Refining a nanobody against pyrimidine/purine nucleoside phosphorylase

The starting design is a 125-residue nanobody (VHH), modelled against the strands and adjoining loops of pyrimidine/purine nucleoside phosphorylase from Pseudomonadota. All structures and outcomes here come from computation, and none has been measured in an assay.

Target sequence: MSTQFDHASINKKANVYFDGKCISYNITFPDQTRKTVGVIMPGTLNFGTDVPEVMEIVDGKCRVRIGSDGEWKNCSGGQQFKVPAKSSFEIEVQETVHYVCHFNNQ

Starting design: EVQLVESGGGVVQPGGSLRLSCAASGFTFSDYPLYWYRQAAGIERELIASINNNGAANYVDSVKGRFTISRDNSENTMYLQMNSLRAEDTGLYYCAKPKYASLHQDYLVEDKLYWGQGTLVTVSS

Predicted structure:
């Protein structure tokens, strides 16, 4: 897996969630593919989905639960997890997570 | 505990303007996108405008260029400025908040929404 993106446009204003516990930037590629690159500080947060998402964990340690009643699964740097469309996930961060979120199977 | 209270509806002639407000409480306003829906008689509610955390707006074609959505995070209030009103704009206007924030704010999480009570807009000659 590459450690960097090349030739991307970055919106200068970050997305800030939950009093700064999650911060990300929107990235747009020449083919109009959109991703986010972000950081989640230690704590537990919930997010919802519209389209399928793949959360690539670049570094850090967390455990995740898909939906409201799924099993918790550990996830750390070099791993990823998938979230279905029109669903949600809960992420419990033990060590600051650096992530890429991929949308709509791209 | 989540509360959304719409105001600013009324009766207006075609070509007129109205400004709707949605006062919000019970959640951290700046963490979530917000939506305006409308419902004409005998029709299901339709999304007409959305505004993400960063203030970026999206509109359905039927209101694009006539309506402007905005938000003031310091006042926990979302607005809808409606210009050049037409008879077909008549209906109940609702603000809505998703249960979950999305990691990409351009995607709409509509699966579970909190709703206000609605404010009536009547466009008649």

Residues are numbered sequentially along each chain, not by an antibody scheme. The binder's CDR3 loop supplies most of the interface. Its Tyr100 lies along target residues 46 to 48, Ala101 makes a backbone hydrogen bond with target Gly48, and Leu103 sits among target Phe47, Met55, Phe89 and Cys101. Binder His104 and Tyr107 meet target Phe103, while binder Asp106 forms a salt bridge with target Arg34. From CDR1 and CDR2, Asp31 and Asn54 hydrogen-bond to the target's Phe18 backbone and Asn15, respectively.

Each trial applies swaps to the working design, the best so far, and is compared with it.

Problem: Can the N54H variant out-bind the starting design in the model?

Solution: No, it is predicted to fall short. Binder Asn54 hydrogen-bonds to target Asn15, and a bulkier ring may fit that spot poorly. The variant cannot be placed reliably, so the cause is uncertain.

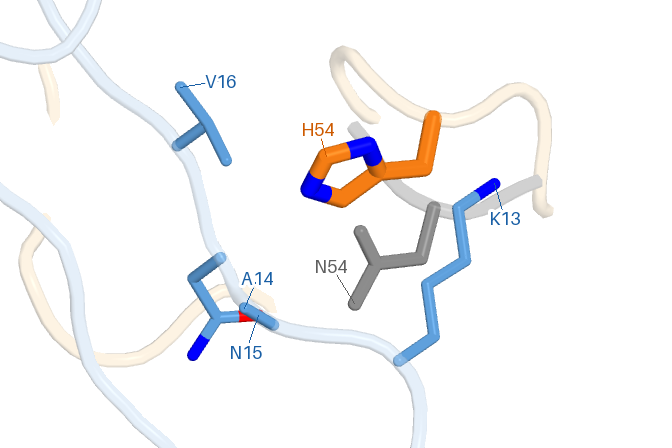
N54H beside target Lys13, Asn15 and Val16, with the old side chain gray, the new one orange and target residues blue. Here and below, any dashes link polar atoms that lie close in one sampled model; some don't hold up in repeat predictions, and the text doesn't count them.

Problem: Tell me what S30Y/N54K does to predicted affinity.

Solution: It lowers it. Binder Ser30 in CDR1 has no lasting contact to lose, whereas the second swap again removes the amide that partners target Asn15. That casts suspicion on position 54, but the pose is uncertain and neither swap is isolated.

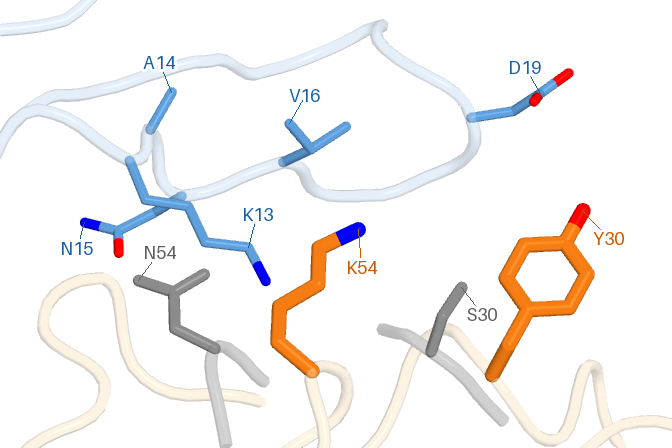
S30Y/N54K with target Lys13, Asn15, Val16 and Asp19.

Problem: I need a binder at least as good as the working design. Does Y100L/H104N clear that bar?

Solution: Yes, it is predicted to surpass it, and both swaps are kept. Binder Leu100 retains tyrosine's packing against target Asn46, Phe47 and Gly48, giving up Ser88. Where binder His104 rests against target Arg34, Thr36 and Phe103, asparagine keeps Phe103 and hydrogen-bonds to Arg34 and Asp50. An amide both donates and accepts hydrogen bonds, which may suit these oppositely charged neighbours, though either swap could supply the gain.

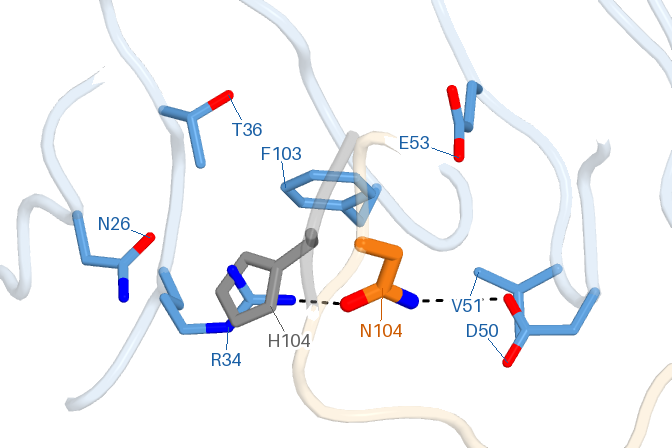
H104N among target Arg34, Thr36, Asp50 and Phe103.

Problem: Tell me whether L100R/Y107P affects binding.

Solution: It seems to: predicted binding weakens. Binder Arg100 preserves leucine's contacts, reaches target Ser88 and hydrogen-bonds to Asn46. However, binder Tyr107 covers target Asp50 and Val51, while proline only grazes Asp50. Losing the aromatic ring and constraining the backbone may outweigh whatever arginine offers.

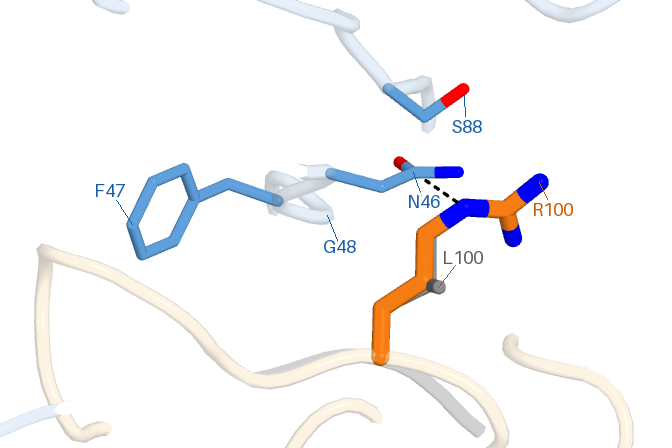
L100R beside target Asn46, Phe47, Gly48 and Ser88.

Problem: If I introduce D31Y/L100F, does predicted binding go down?

Solution: No, it holds about steady, and the working design stays. Binder Tyr31 remains against target Phe18 but trades the bond to its backbone for one to Asp19. Binder Phe100 adds contact with target Ser88. Hydrogen bonds to target Asn15 and Asp50 disappear elsewhere, so gains and losses may cancel.

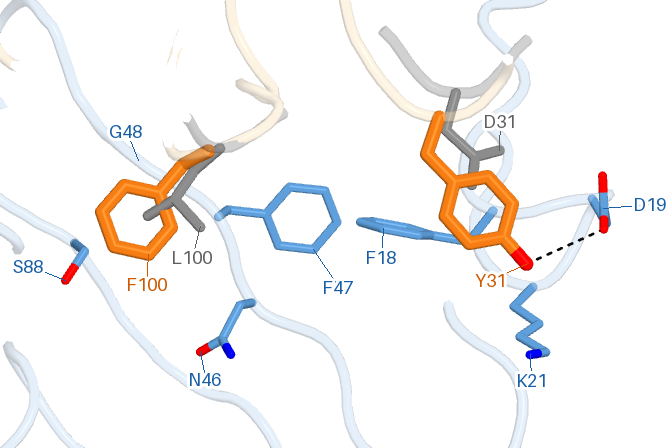
D31Y/L100F with target Phe18, Asp19, Phe47 and Ser88.

Problem: What verdict would you give S102I/L103W?

Solution: Unfavourable; computed binding goes down. Isoleucine lacks the hydroxyl that links binder Ser102 to the target's Gly48 backbone. Binder Trp103 keeps leucine's neighbours and also reaches target Cys22, Phe103 and Glu53, but binder Asn104 loses its bonds to target Arg34 and Asp50. The large ring may disturb the loop even as it touches more of the target.

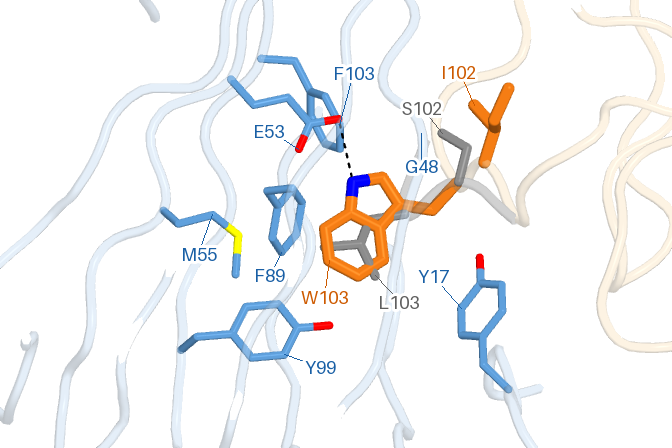
S102I/L103W with target Tyr17, Gly48, Glu53 and Met55.

Problem: Can the A101V/E110D variant out-bind the working design?

Solution: No, the prediction is a tie, and neither swap is kept. Binder Val101 retains alanine's backbone bond to target Gly48 and packing against Tyr17 and Phe18, adding Phe47. Binder Asp110, like glutamate, leaves a negative charge at the fringe of target Asp50. Both changes are chemically modest, which may explain the result.

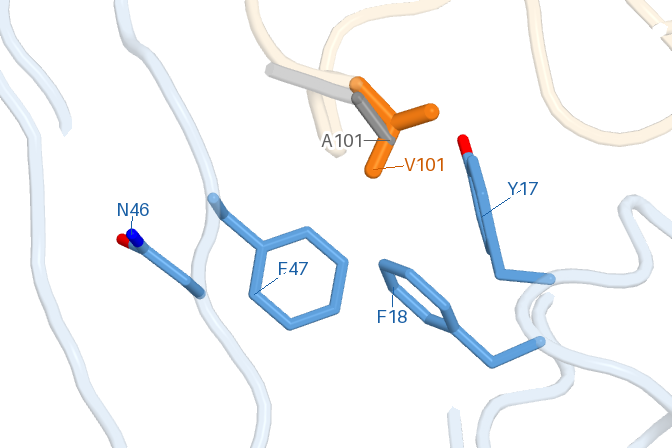
A101V beside target Tyr17, Phe18 and Phe47.

Problem: Tell me what N104R does to affinity for the target.

Solution: It leaves predicted affinity about unchanged, so asparagine stays. Binder Arg104 replaces hydrogen bonds to target Arg34 and Asp50 with a salt bridge to Asp50, and leans on Val51. Binder Tyr107 loses its contact with Asp50 and Val51, suggesting that arginine mostly takes over a neighbour's role.

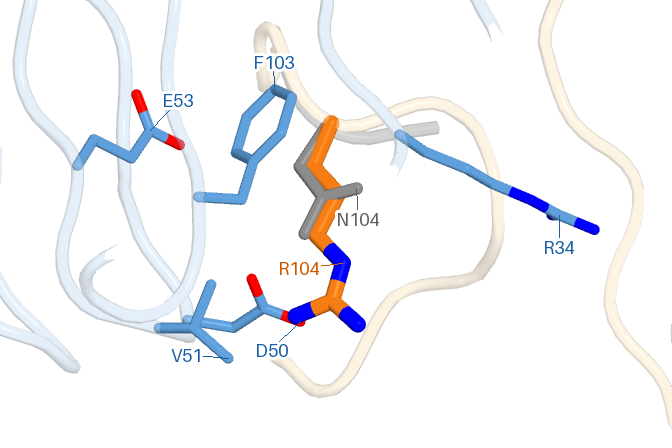
N104R among target Arg34, Asp50, Val51 and Phe103.

Problem: I need to match or beat the working design. Does D111I manage that?

Solution: No, it falls short in the prediction. Binder Asp111, late in CDR3, only brushes target Lys86. Isoleucine packs against that lysine but offers no opposite charge or polar group, which may be a poor exchange. Binder Asn104 also loses its bond to target Asp50.

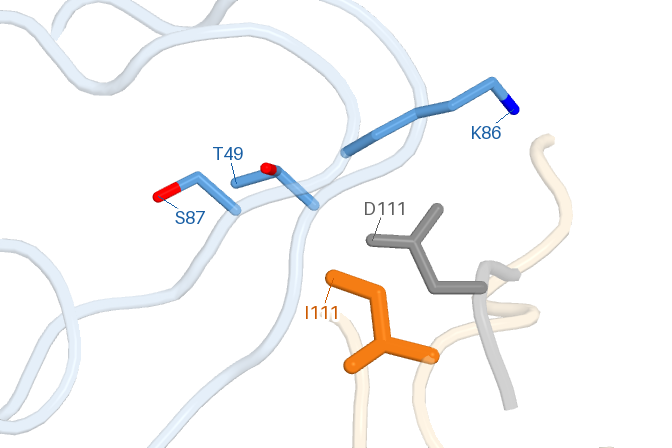
D111I near target Thr49, Lys86 and Ser87.

Problem: Tell me whether L103W/Q105I affects how the nanobody binds.

Solution: It seems to: predicted binding weakens greatly. Binder Leu103 occupies a largely hydrophobic pocket, and Gln105 touches target Asn15 and hydrogen-bonds to Tyr17. The variant has no trustworthy pose, so its contacts are unknown. Crowding by tryptophan would fit both trials containing it, though it is never tested alone.

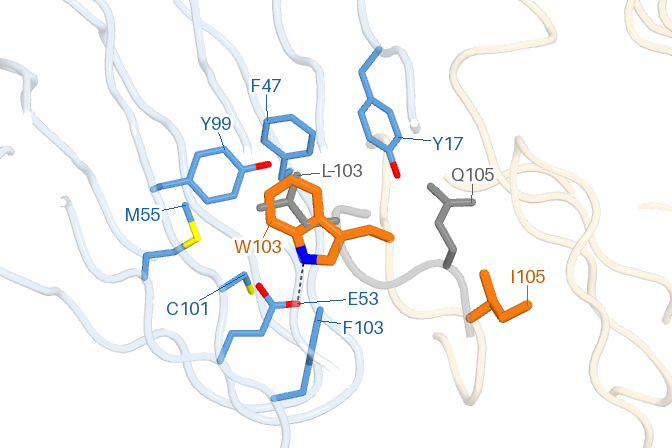
L103W/Q105I with target Tyr17, Phe47, Met55 and Tyr99.

Problem: So if I introduce D111Y, does binding go down?

Solution: Yes, it is predicted to drop. Binder Tyr111 merely skims target Lys86, Ser87 and Ser88, while earlier CDR3 residues lose contacts with target Tyr17, Phe18 and Gly48. As with isoleucine, a bulkier, greasier side chain seems a poor substitute for aspartate here.

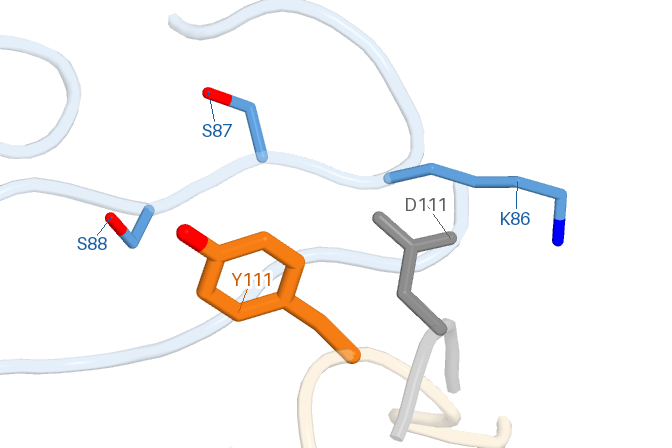
D111Y near target Lys86, Ser87 and Ser88.

Problem: What verdict would you give N104H/Y107P?

Solution: Unfavourable; modelled binding goes down. Binder His104 hydrogen-bonds to target Arg34 but, unlike asparagine, not to Asp50. Pro107 again gives up the binder tyrosine's packing, and binder Asp106 loses its salt bridge to target Arg34. Both Pro107 variants fare worse, which implicates proline without isolating it.

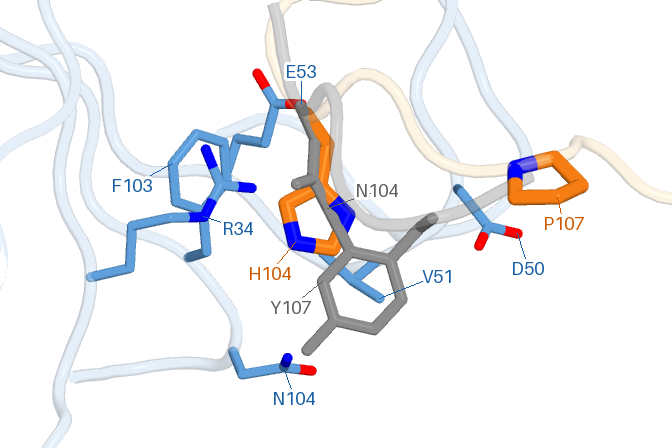
N104H/Y107P with target Arg34, Asp50, Val51 and Phe103.

Problem: Can the E110K variant out-bind the working design?

Solution: Yes, by a large predicted margin, and the swap is carried forward. Binder Glu110 lightly touches target Thr49 and Asp50, and lysine makes no persistent contact in this model. Binder Tyr107 shifts from target Val51 toward Gly48 and Thr49, but contacts alone hardly explain the gain. Reversing the charge plausibly relieves repulsion from target Asp50, consistent with the tie when Asp110 preserves that charge.

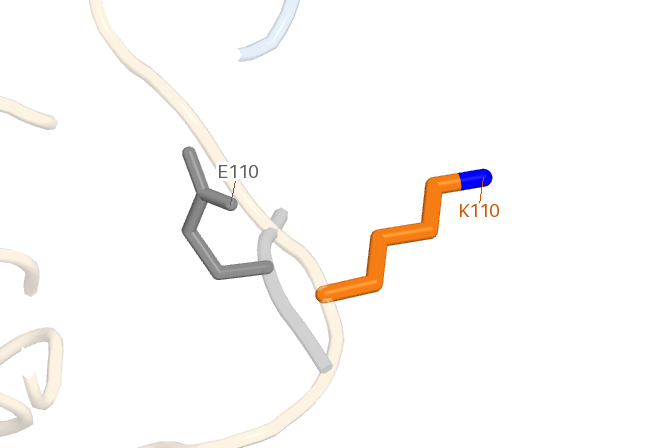
E110K, with the old binder laid onto the new pose and no target residue close enough to draw.

Problem: Tell me what N54Y/L108N does to predicted affinity.

Solution: It lowers it sharply. Binder Tyr54 spreads over target Lys13, Asn15 and Val16, exchanging the Asn15 hydrogen bond for one to the Val16 backbone. Binder Leu108 bonds through its backbone to target Asp50, which Asn108 scarcely reaches. The salt bridge from binder Asp106 to target Arg34 also goes. The added packing apparently cannot repay these polar losses.

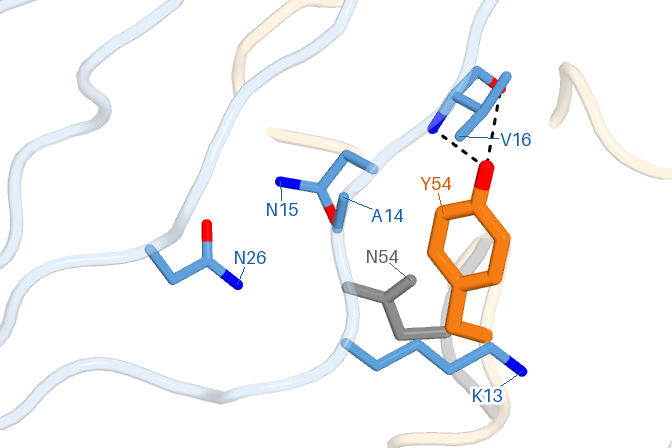
N54Y beside target Lys13, Asn15 and Val16.

Problem: I need a binder no worse than the working design. Does A101P/N104H clear that bar?

Solution: No, it is expected to fall short. Binder Pro101 keeps alanine's contacts. Binder His104 retains the bond to target Asp50 and adds packing against Val51, but lacks asparagine's bond to Arg34. That loss or proline's rigidity could be responsible; the contacts do not settle it.

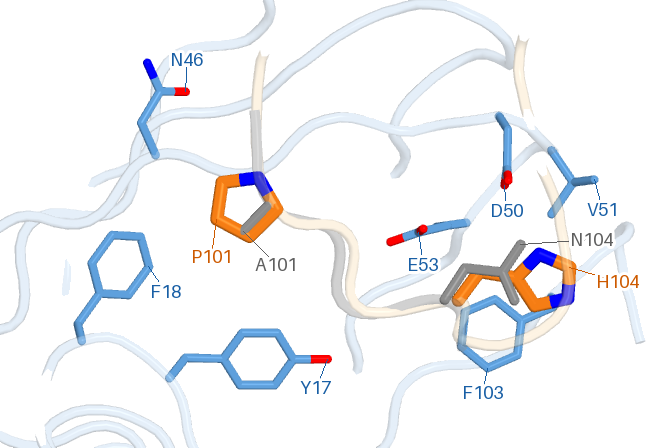
A101P/N104H with target Tyr17, Phe18, Asp50 and Val51.

Problem: Tell me whether N52R affects binding.

Solution: It seems to: computed binding becomes far weaker. Neither side chain at this CDR2 position holds a contact with the target. Yet binder Asn54 loses its bond to target Asn15, and binder Ala101 and Leu103 part from target Phe18 and Tyr17, respectively. The long, charged arginine may act indirectly by unsettling the binding loops.

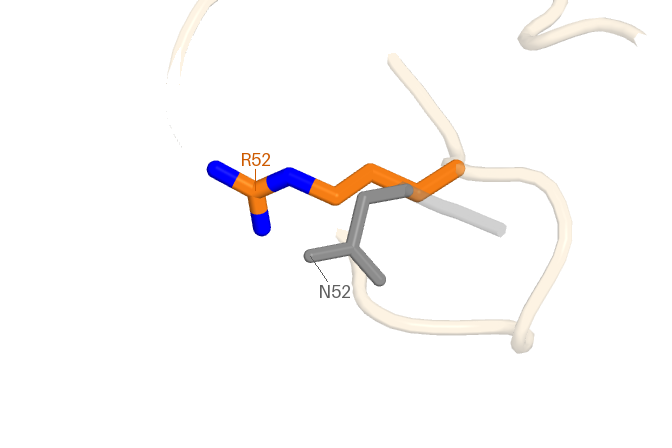
N52R, with no target residue near enough to draw.

Problem: If I introduce V109Y/D111N, does binding go down?

Solution: No, it is predicted to go up, and both swaps are kept. Binder Val109 only brushes target Asp50, whereas tyrosine lies against Gly48 and Thr49. Binder Asp111 has no stable partner in the working design, but Asn111 hydrogen-bonds to the target's Lys86 backbone. A small polar residue may suit this site better than isoleucine or tyrosine, although the two swaps' contributions cannot be separated.

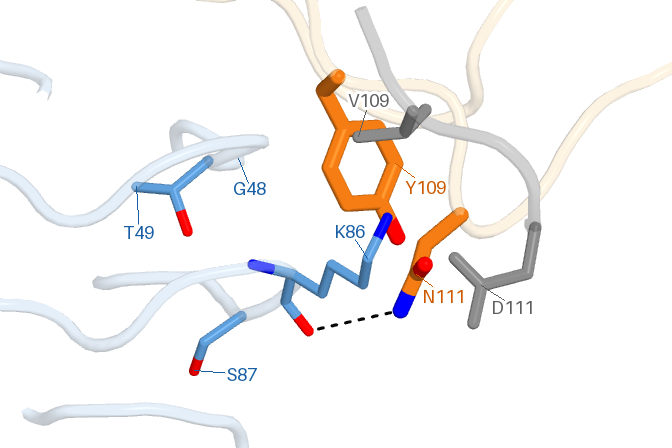
V109Y/D111N near target Gly48, Thr49 and Lys86, with the old binder laid onto the new pose.

The best design overall carries Y100L/H104N/V109Y/E110K/D111N. It is predicted to bind far better than the start, with a confidently modelled interface.

Final design: EVQLVESGGGVVQPGGSLRLSCAASGFTFSDYPLYWYRQAAGIERELIASINNNGAANYVDSVKGRFTISRDNSENTMYLQMNSLRAEDTGLYYCAKPKLASLNQDYLYKNKLYWGQGTLVTVSS

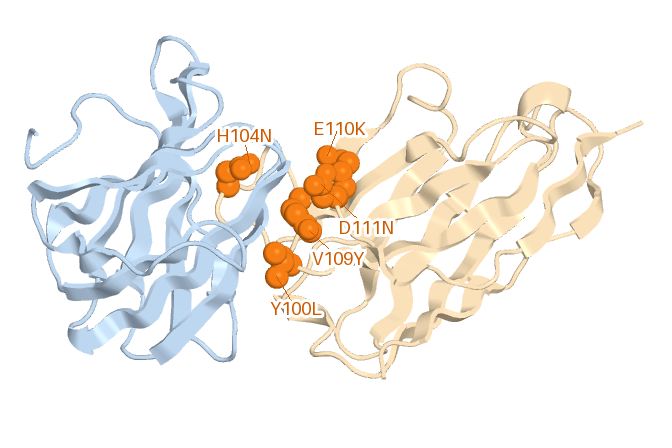
The whole final complex, with the target pale blue, the binder pale orange and side chains that differ from the start as orange spheres.

The predictions favor a CDR3 with a modestly sized hydrophobic centre: Leu100 along target residues 46 to 48, a small residue at 101 bonding through its backbone to target Gly48, and Leu103 among target Phe47, Met55, Phe89 and Tyr99. Around it they favor polar partners. In the final model, binder Ser102 and Gln105 bond to target Tyr17, binder Asn104 now bonds to target Glu53, and binder Asp106 pairs with target Arg34. Outside CDR3, Asp31 and Asn54 hold target Phe18 and Asn15.

The clearest single gain comes from lysine at binder position 110, which in the final model forms a salt bridge with target Asp50. Beside it, the favored design has tyrosines at 107 and 109 for packing and a small amide at 111. The predictions argue against arginine at binder position 52, larger replacements for Asn54 and bulky hydrophobic residues at 111. On the evidence of paired swaps only, they also discourage tryptophan at 103 and proline at 107.